# Minibinder mutants against a ribonuclease R winged-helix protein

The target is a ribonuclease R winged-helix domain-containing protein from Morganellaceae.

Target sequence: MYEEQIIKLLSEERWLCSWTLRYRLEKRYDIKITNKVLRKHLNTLENKGIVKRDPLYSRSNSIFWELVK

Starting minibinder: ESYKQRIINMIRKAKKAKTKEALLNALAEILDVMDEGDESEEVYESEEDMIKILKAGSILQQLFNYLRKSGSPDVMEKVKKKLSEVLKILN

Predicted starting complex, target first:
């Protein structure tokens, strides 16, 4: 369900950390999810090869996500 | 020091960065602190403070992306000027 919206947000801004994704999901789609639920969806998308983690600036609390091109 | 004041201090420190890489790392560290704090709504002293911090964080993400993508020679000055505006939002 939320994966389509996550993909759309990342198509508009190349790098988004988890916090920003949650904020944008709420503001644009009225989707309220926890960080745990969001990370589960992001991990699913990563396993499908749709998103990847930016290794350069990701930190212990924030991971910068981007679409695989 | 409060959550909001910690973020304010980190933004002030970021404005002093002398290289693009230092500024990018500083912005990433602020976003990391915001992500850590957002897991506990107890860090916000008021709803007003929460709204201000969320708005500041959205701008910081946009600045990070702009700084990372831009090759413009004035990008550092533009980003630092915008950081001053973010400080005004938080105060």
């Amino acid at each position: 369900m939320y994966e389509e919206q996550i993909i759309k947000l990342l198509s508009e801004e190349r790098w988004l950390c988890s916090w920003t994704l949650r904020y944008r999901l709420e503001k644009r789609y009225d989707i309220k999810i926890t960080n745990k639920v969001l990370r589960k969806h992001l991990n699913t998308l990563e396993n499908k090869g749709i998103v990847k983690r930016d290794p350069l600036y990701s930190r212990s609390n924030s991971i910068f996500w981007e679409l695989v091109k | 020091e409060s959550y909001k004041q910690r973020i304010i201090n980190m933004i002030r420190k970021a404005k002093k960065a002398k290289t693009k890489e230092a500024l990018l790392n500083a912005l990433a560290e602020i976003l990391d602190v915001m992500d850590e704090g957002d897991e506990s709504e107890e860090v916000y002293e008021s709803e007003e403070d929460m709204i201000k911090i969320l708005k500041a964080g959205s701008i910081l993400q946009q600045l990070f992306n702009y700084l990372r993508k831009s090759g413009s020679p004035d990008v550092m000055e533009k980003v630092k000027k915008k950081l001053s505006e973010v400080l005004k939002i938080l105060n």

Every structure and outcome here is a computed prediction, and nothing has been measured experimentally.

## Opposite the target's aromatic residues

What happens with M to F at position 34, in the binder's helix 2?

Result: The mutation is predicted to improve binding and is carried forward. Methionine only grazes the target's W19, whereas phenylalanine rests against it. Fuller nonpolar contact with the tryptophan probably outweighs the loss of a salt bridge between binder E39 and target R39.

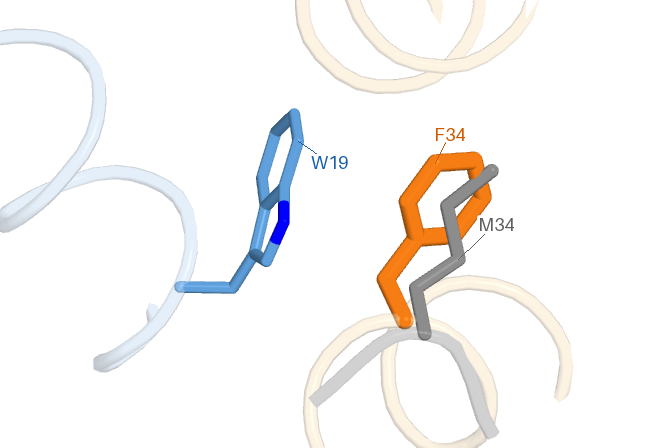
M to F at position 34 beside target W19, with the old side chain gray, the new one orange and the target blue. Dashes in these pictures mark polar contacts in a single prediction; some don't hold up in repeat predictions, and the text doesn't count them.

How does R to Y at position 68, in helix 3, fare?

Result: This mutant is expected to be a far weaker binder than the best design so far, so R68 stays. Arginine lies against the target's W15 and Y57 and forms a salt bridge with its D54. The mutant cannot be placed reliably on the target, but tyrosine's lack of a positive charge is a plausible cause.

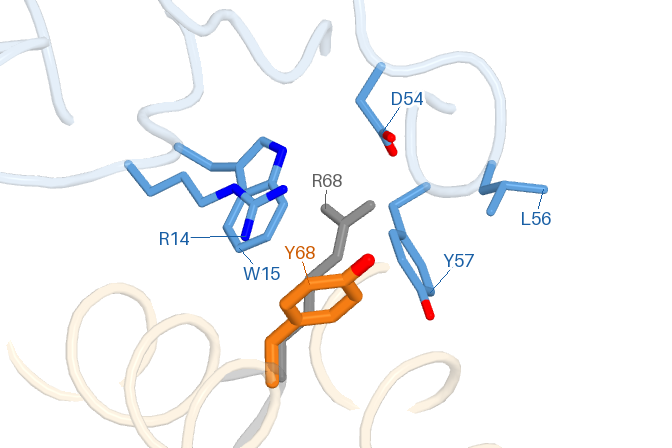
R to Y at position 68, with target R14, W15, D54, L56 and Y57.

What about F to K at position 64, one turn earlier on that helix?

Result: Lysine is predicted to impair binding severely and is not kept. The binder's F64 nestles against the target's Y57 and F64, while the mutant has no dependable bound arrangement. A flexible, charged side chain is probably a poor substitute for a ring in this aromatic cluster.

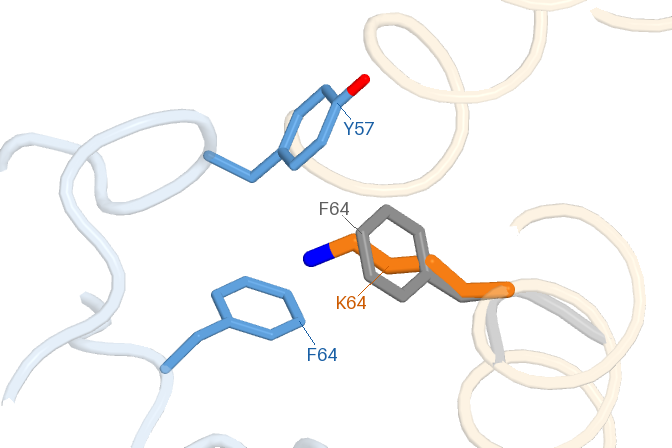
F to K at position 64, overlaid on the earlier design's pose, with target Y57 and F64.

## Polar side chains along helices 2 and 3

What does E to D at position 29, in helix 2, do?

Result: Predicted binding is about the same, and the best design so far keeps E29. Glutamate hardly reaches the target's R59, while aspartate forms a salt bridge with it. Binder N25 also gains a backbone hydrogen bond to R59, and binder L31 meets target C17. These added contacts bring no clear benefit.

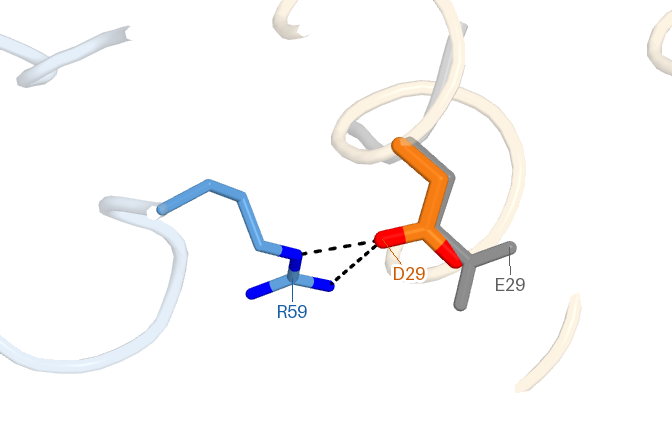
E to D at position 29, with target R59.

How does the design respond to Q to Y at position 61, in helix 3?

Result: The mutant is predicted to bind much more weakly, so Q61 remains. Glutamine hydrogen-bonds to the target's backbone at W15 and C17 and to its T20, while fitting against L16 and T20. With tyrosine, the binder's placement is uncertain. An amide can both donate and accept hydrogen bonds, in a geometry that the bulky ring probably cannot reproduce.

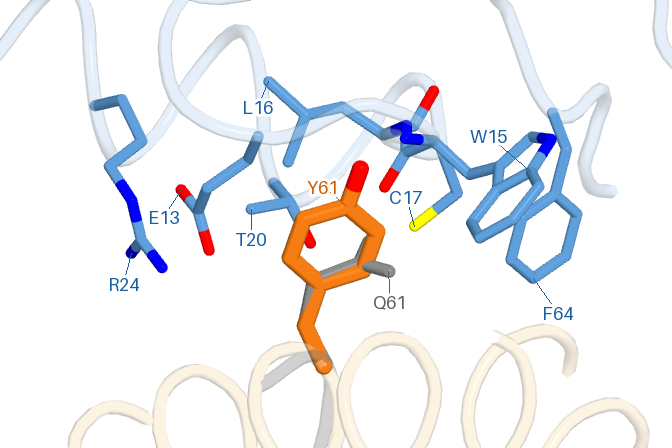
Q to Y at position 61, overlaid on the earlier design's pose, with target residues including W15, L16, C17 and T20.

What follows from D to Q at position 35, in helix 2?

Result: Glutamine is predicted to boost binding greatly and joins the best design so far. Like aspartate, it hydrogen-bonds to the backbone of target W19 and touches target W19, N61 and S62. It gives up contact with target S18 but adds a hydrogen bond to target N35, which suggests that the longer, neutral amide spans this site better. Elsewhere, binder L31 meets target C17, and binder E39 regains its salt bridge with target R39.

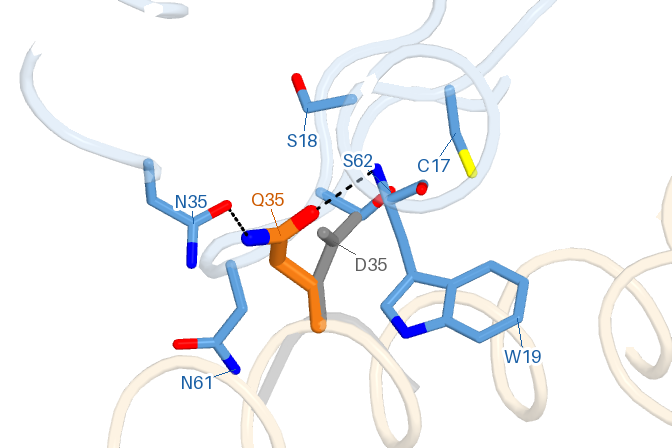
D to Q at position 35, with target C17, S18, W19, N35, N61 and S62.

What is the effect of E to N at position 21, also in helix 2?

Result: The mutation is predicted to diminish binding and is set aside. Glutamate hydrogen-bonds to the target's Y57, but asparagine only brushes it. The shorter side chain probably cannot reach far enough to keep that bond.

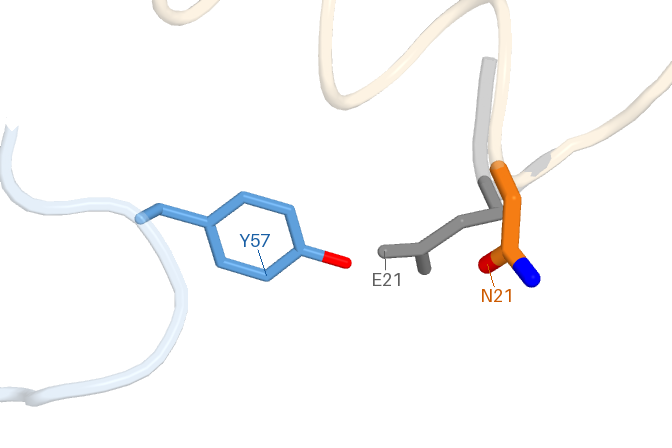
E to N at position 21, with target Y57.

And N to Q at position 25, one turn further along?

Result: The mutant is expected to bind about as well, and N25 stays. Both amides lean on the target's Y57 and hydrogen-bond to its R59, so this position seems to accommodate either length.

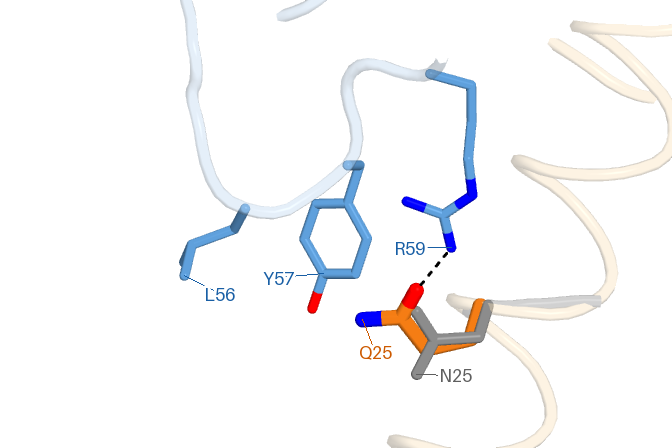
N to Q at position 25, with target L56, Y57 and R59.

## Around the target's W19 and Y23

What comes of L to E at position 54, in helix 3?

Result: This mutant is predicted to bind more tightly and becomes the best design so far. Leucine contacts the target's W19 and Y23, while glutamate touches only Y23. Binder S58 also loses its contact with Y23 and its hydrogen bond to target R24. These losses do not explain the gain, though a negative charge may suit a target helix that carries R24 and K27.

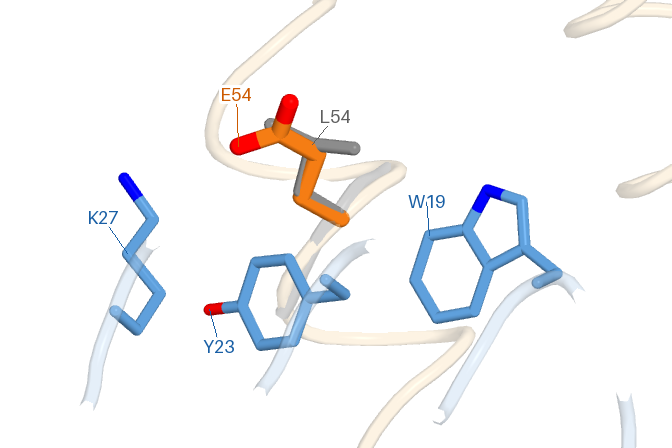
L to E at position 54, with target W19, Y23 and K27.

Back in helix 2, how does Q to L at position 35 compare?

Result: Leucine is predicted to impair binding, so Q35 is retained. It fits against the target's S18, W19, N35, N61 and S62, but lacks glutamine's hydrogen bonds to N35 and the W19 backbone. Among other shifts, binder E39 loses its salt bridge with target R39. Nonpolar contact apparently does not make up for the missing polar interactions.

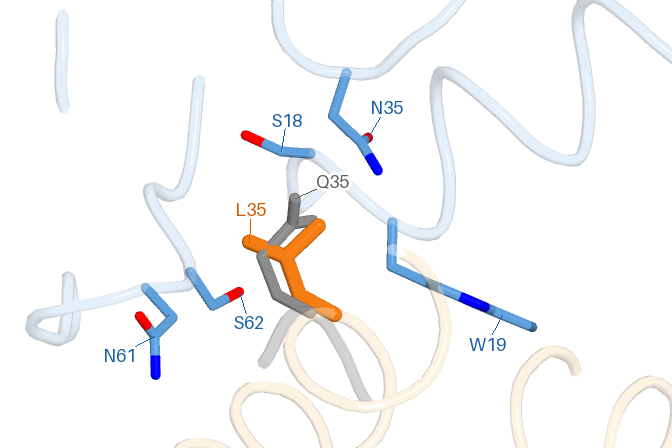
Q to L at position 35, with target S18, W19, N35, N61 and S62.

## Along the target's loops

What happens when L to F at position 24, in helix 2, accompanies R to K at position 68, in helix 3?

Result: The pair is predicted to diminish binding sharply, and neither mutation is kept. Phenylalanine touches target Y57 as leucine does. Lysine preserves arginine's contact with target W15 and salt bridge with target D54, but no longer reaches Y57. Binder N25 also leaves Y57 and binder E36 leaves target N61, while binder N65 gains a hydrogen bond to target E13. Poorer coverage of Y57 may be responsible, but the effects of the two mutations cannot be separated.

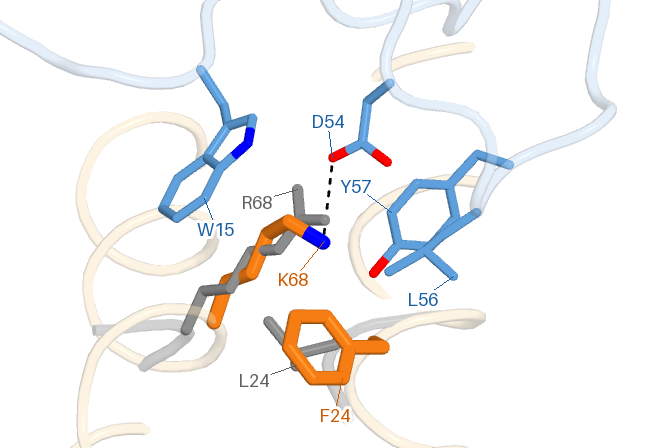
L to F at position 24 and R to K at position 68, with target W15, D54, L56 and Y57.

What about E to D at position 29 together with Q to S at position 62, in helix 3?

Result: This mutant is expected to be a stronger binder, and both mutations are carried forward. Aspartate again turns a glancing contact with target R59 into a salt bridge. Serine hydrogen-bonds to the target's E13 and R24, which glutamine only skims. Binder N25 and D32 also gain hydrogen bonds to target R59 and S62, respectively. Since D29 alone makes little difference in an earlier design, the serine probably contributes, either by itself or in combination.

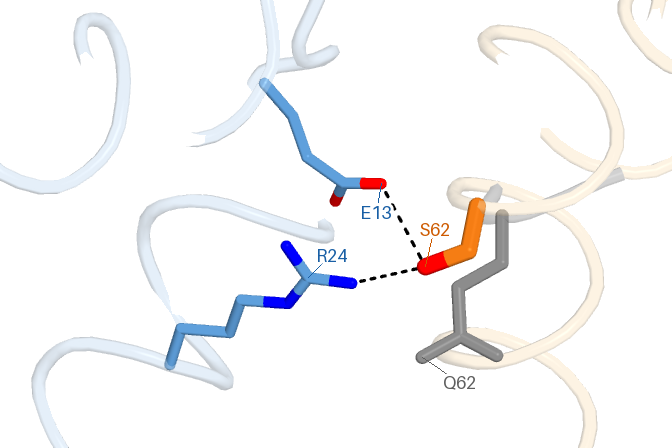
Q to S at position 62, with target E13 and R24.

How does F to S at position 64, in helix 3, turn out?

Result: With serine, the design is predicted to bind far more weakly, so phenylalanine stays. No trustworthy complex emerges to compare with the ring's contacts with target Y57 and F64. Small, polar serine fares poorly just as long, charged lysine does, which suggests that this patch needs a large nonpolar partner.

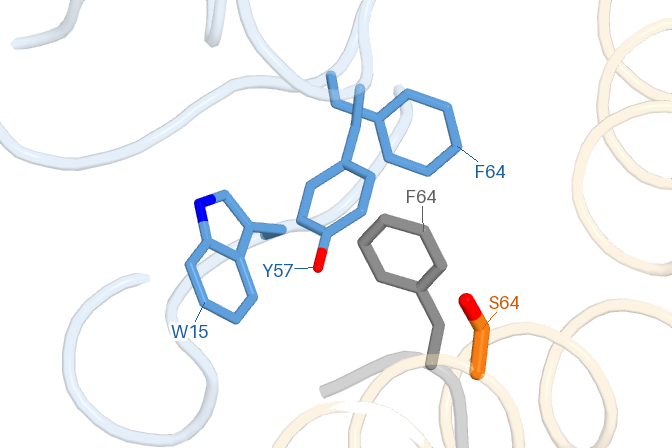
F to S at position 64, with target W15, Y57 and F64.

What does L to K at position 31, in helix 2, do?

Result: The mutation is predicted to impair binding greatly and is dropped. Leucine sits against the target's C17 and F64, and the lysine mutant's position on the target is unresolved. Burying a charge against these nonpolar residues would probably be costly.

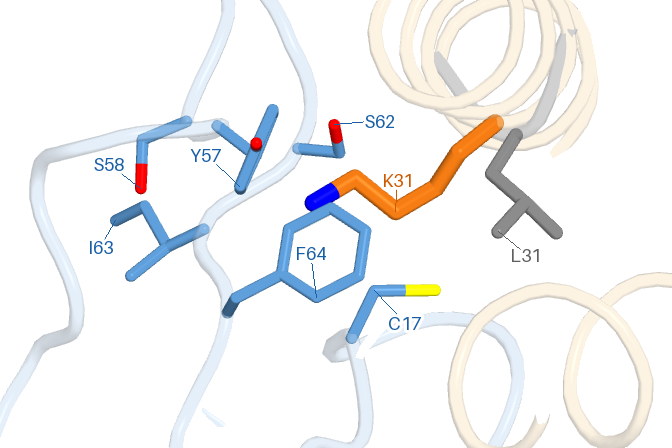
L to K at position 31, overlaid on the earlier design's pose, with target residues including C17, Y57 and F64.

## Beside the target's R24 and W19

What is the effect of S to T at position 62, in helix 3?

Result: Predicted binding hardly changes, and the binder keeps serine. Threonine holds the hydrogen bond to target E13 but not the one to target R24. Hydrogen bonds from binder D32 to target S62 and from binder N65 to the backbone of target R14 also disappear. A small hydroxyl-bearing side chain that reaches E13 may be enough here.

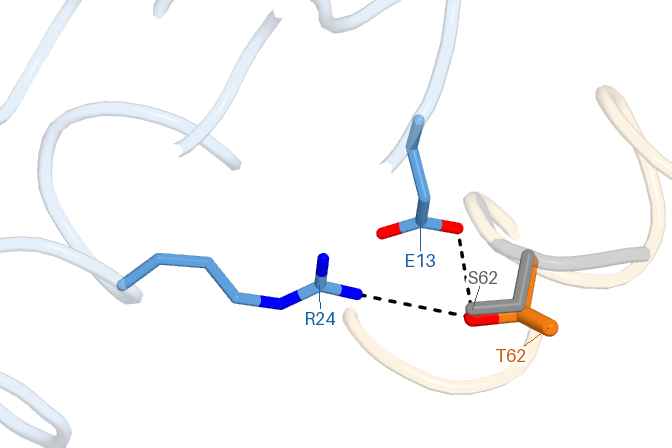
S to T at position 62, with target E13 and R24.

How does F to V at position 34, in helix 2, fare?

Result: The mutant is expected to bind about equally well, and F34 remains. Valine rests against the target's W19, as phenylalanine does. Given methionine's marginal contact, what seems to matter is a nonpolar side chain that sits close to W19, with or without a ring.

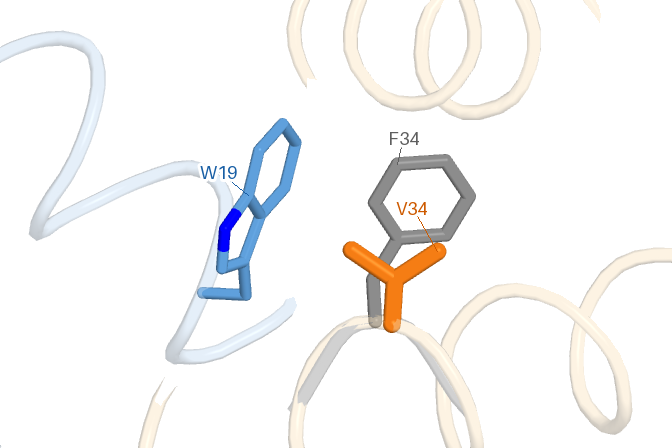
F to V at position 34, with target W19.

## The whole interface

The best design overall differs from the start by D29, F34, Q35, E54 and S62, and is predicted to bind far more tightly. Its interface is modelled with confidence.

Final sequence: ESYKQRIINMIRKAKKAKTKEALLNALADILDVFQEGDESEEVYESEEDMIKIEKAGSILQSLFNYLRKSGSPDVMEKVKKKLSEVLKILN

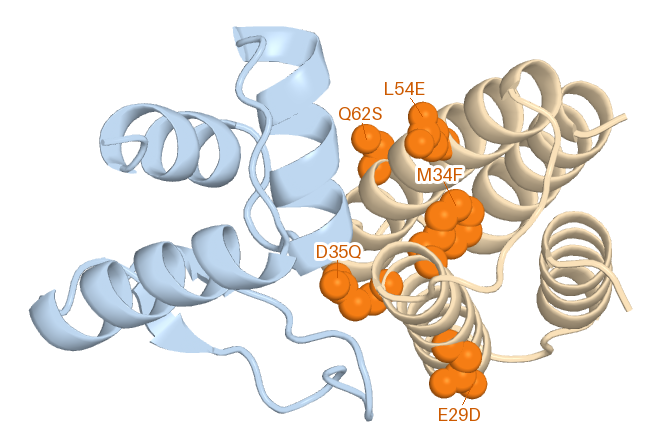
The final complex, with the target pale blue, the binder pale orange and the side chains that differ from the start as orange spheres.

What does this target want from a binder?

The predictions favor nonpolar side chains against the target's aromatic residues: leucine at binder position 31 against C17 and F64, phenylalanine at 64 against Y57 and F64, and phenylalanine or valine at 34 against W19. At position 68 they favor arginine, which covers target W15 and Y57 while pairing with D54.

They also favor polar groups with the right reach. Glutamines at binder positions 35 and 61 bond to the target's backbone, and glutamate is preferred to asparagine at 21 and to leucine at 54. Serine or threonine suits position 62 alongside aspartate at 29, and either amide serves at 25. Binder D32, D38 and N65 make further polar contacts, although no mutant tests them.

The predictions argue most strongly against lysine at 31, lysine or serine at 64, tyrosine at 61 or 68, and phenylalanine at 24 combined with lysine at 68. At position 35 they disfavor aspartate and leucine, neither of which makes glutamine's hydrogen bond to the target's N35.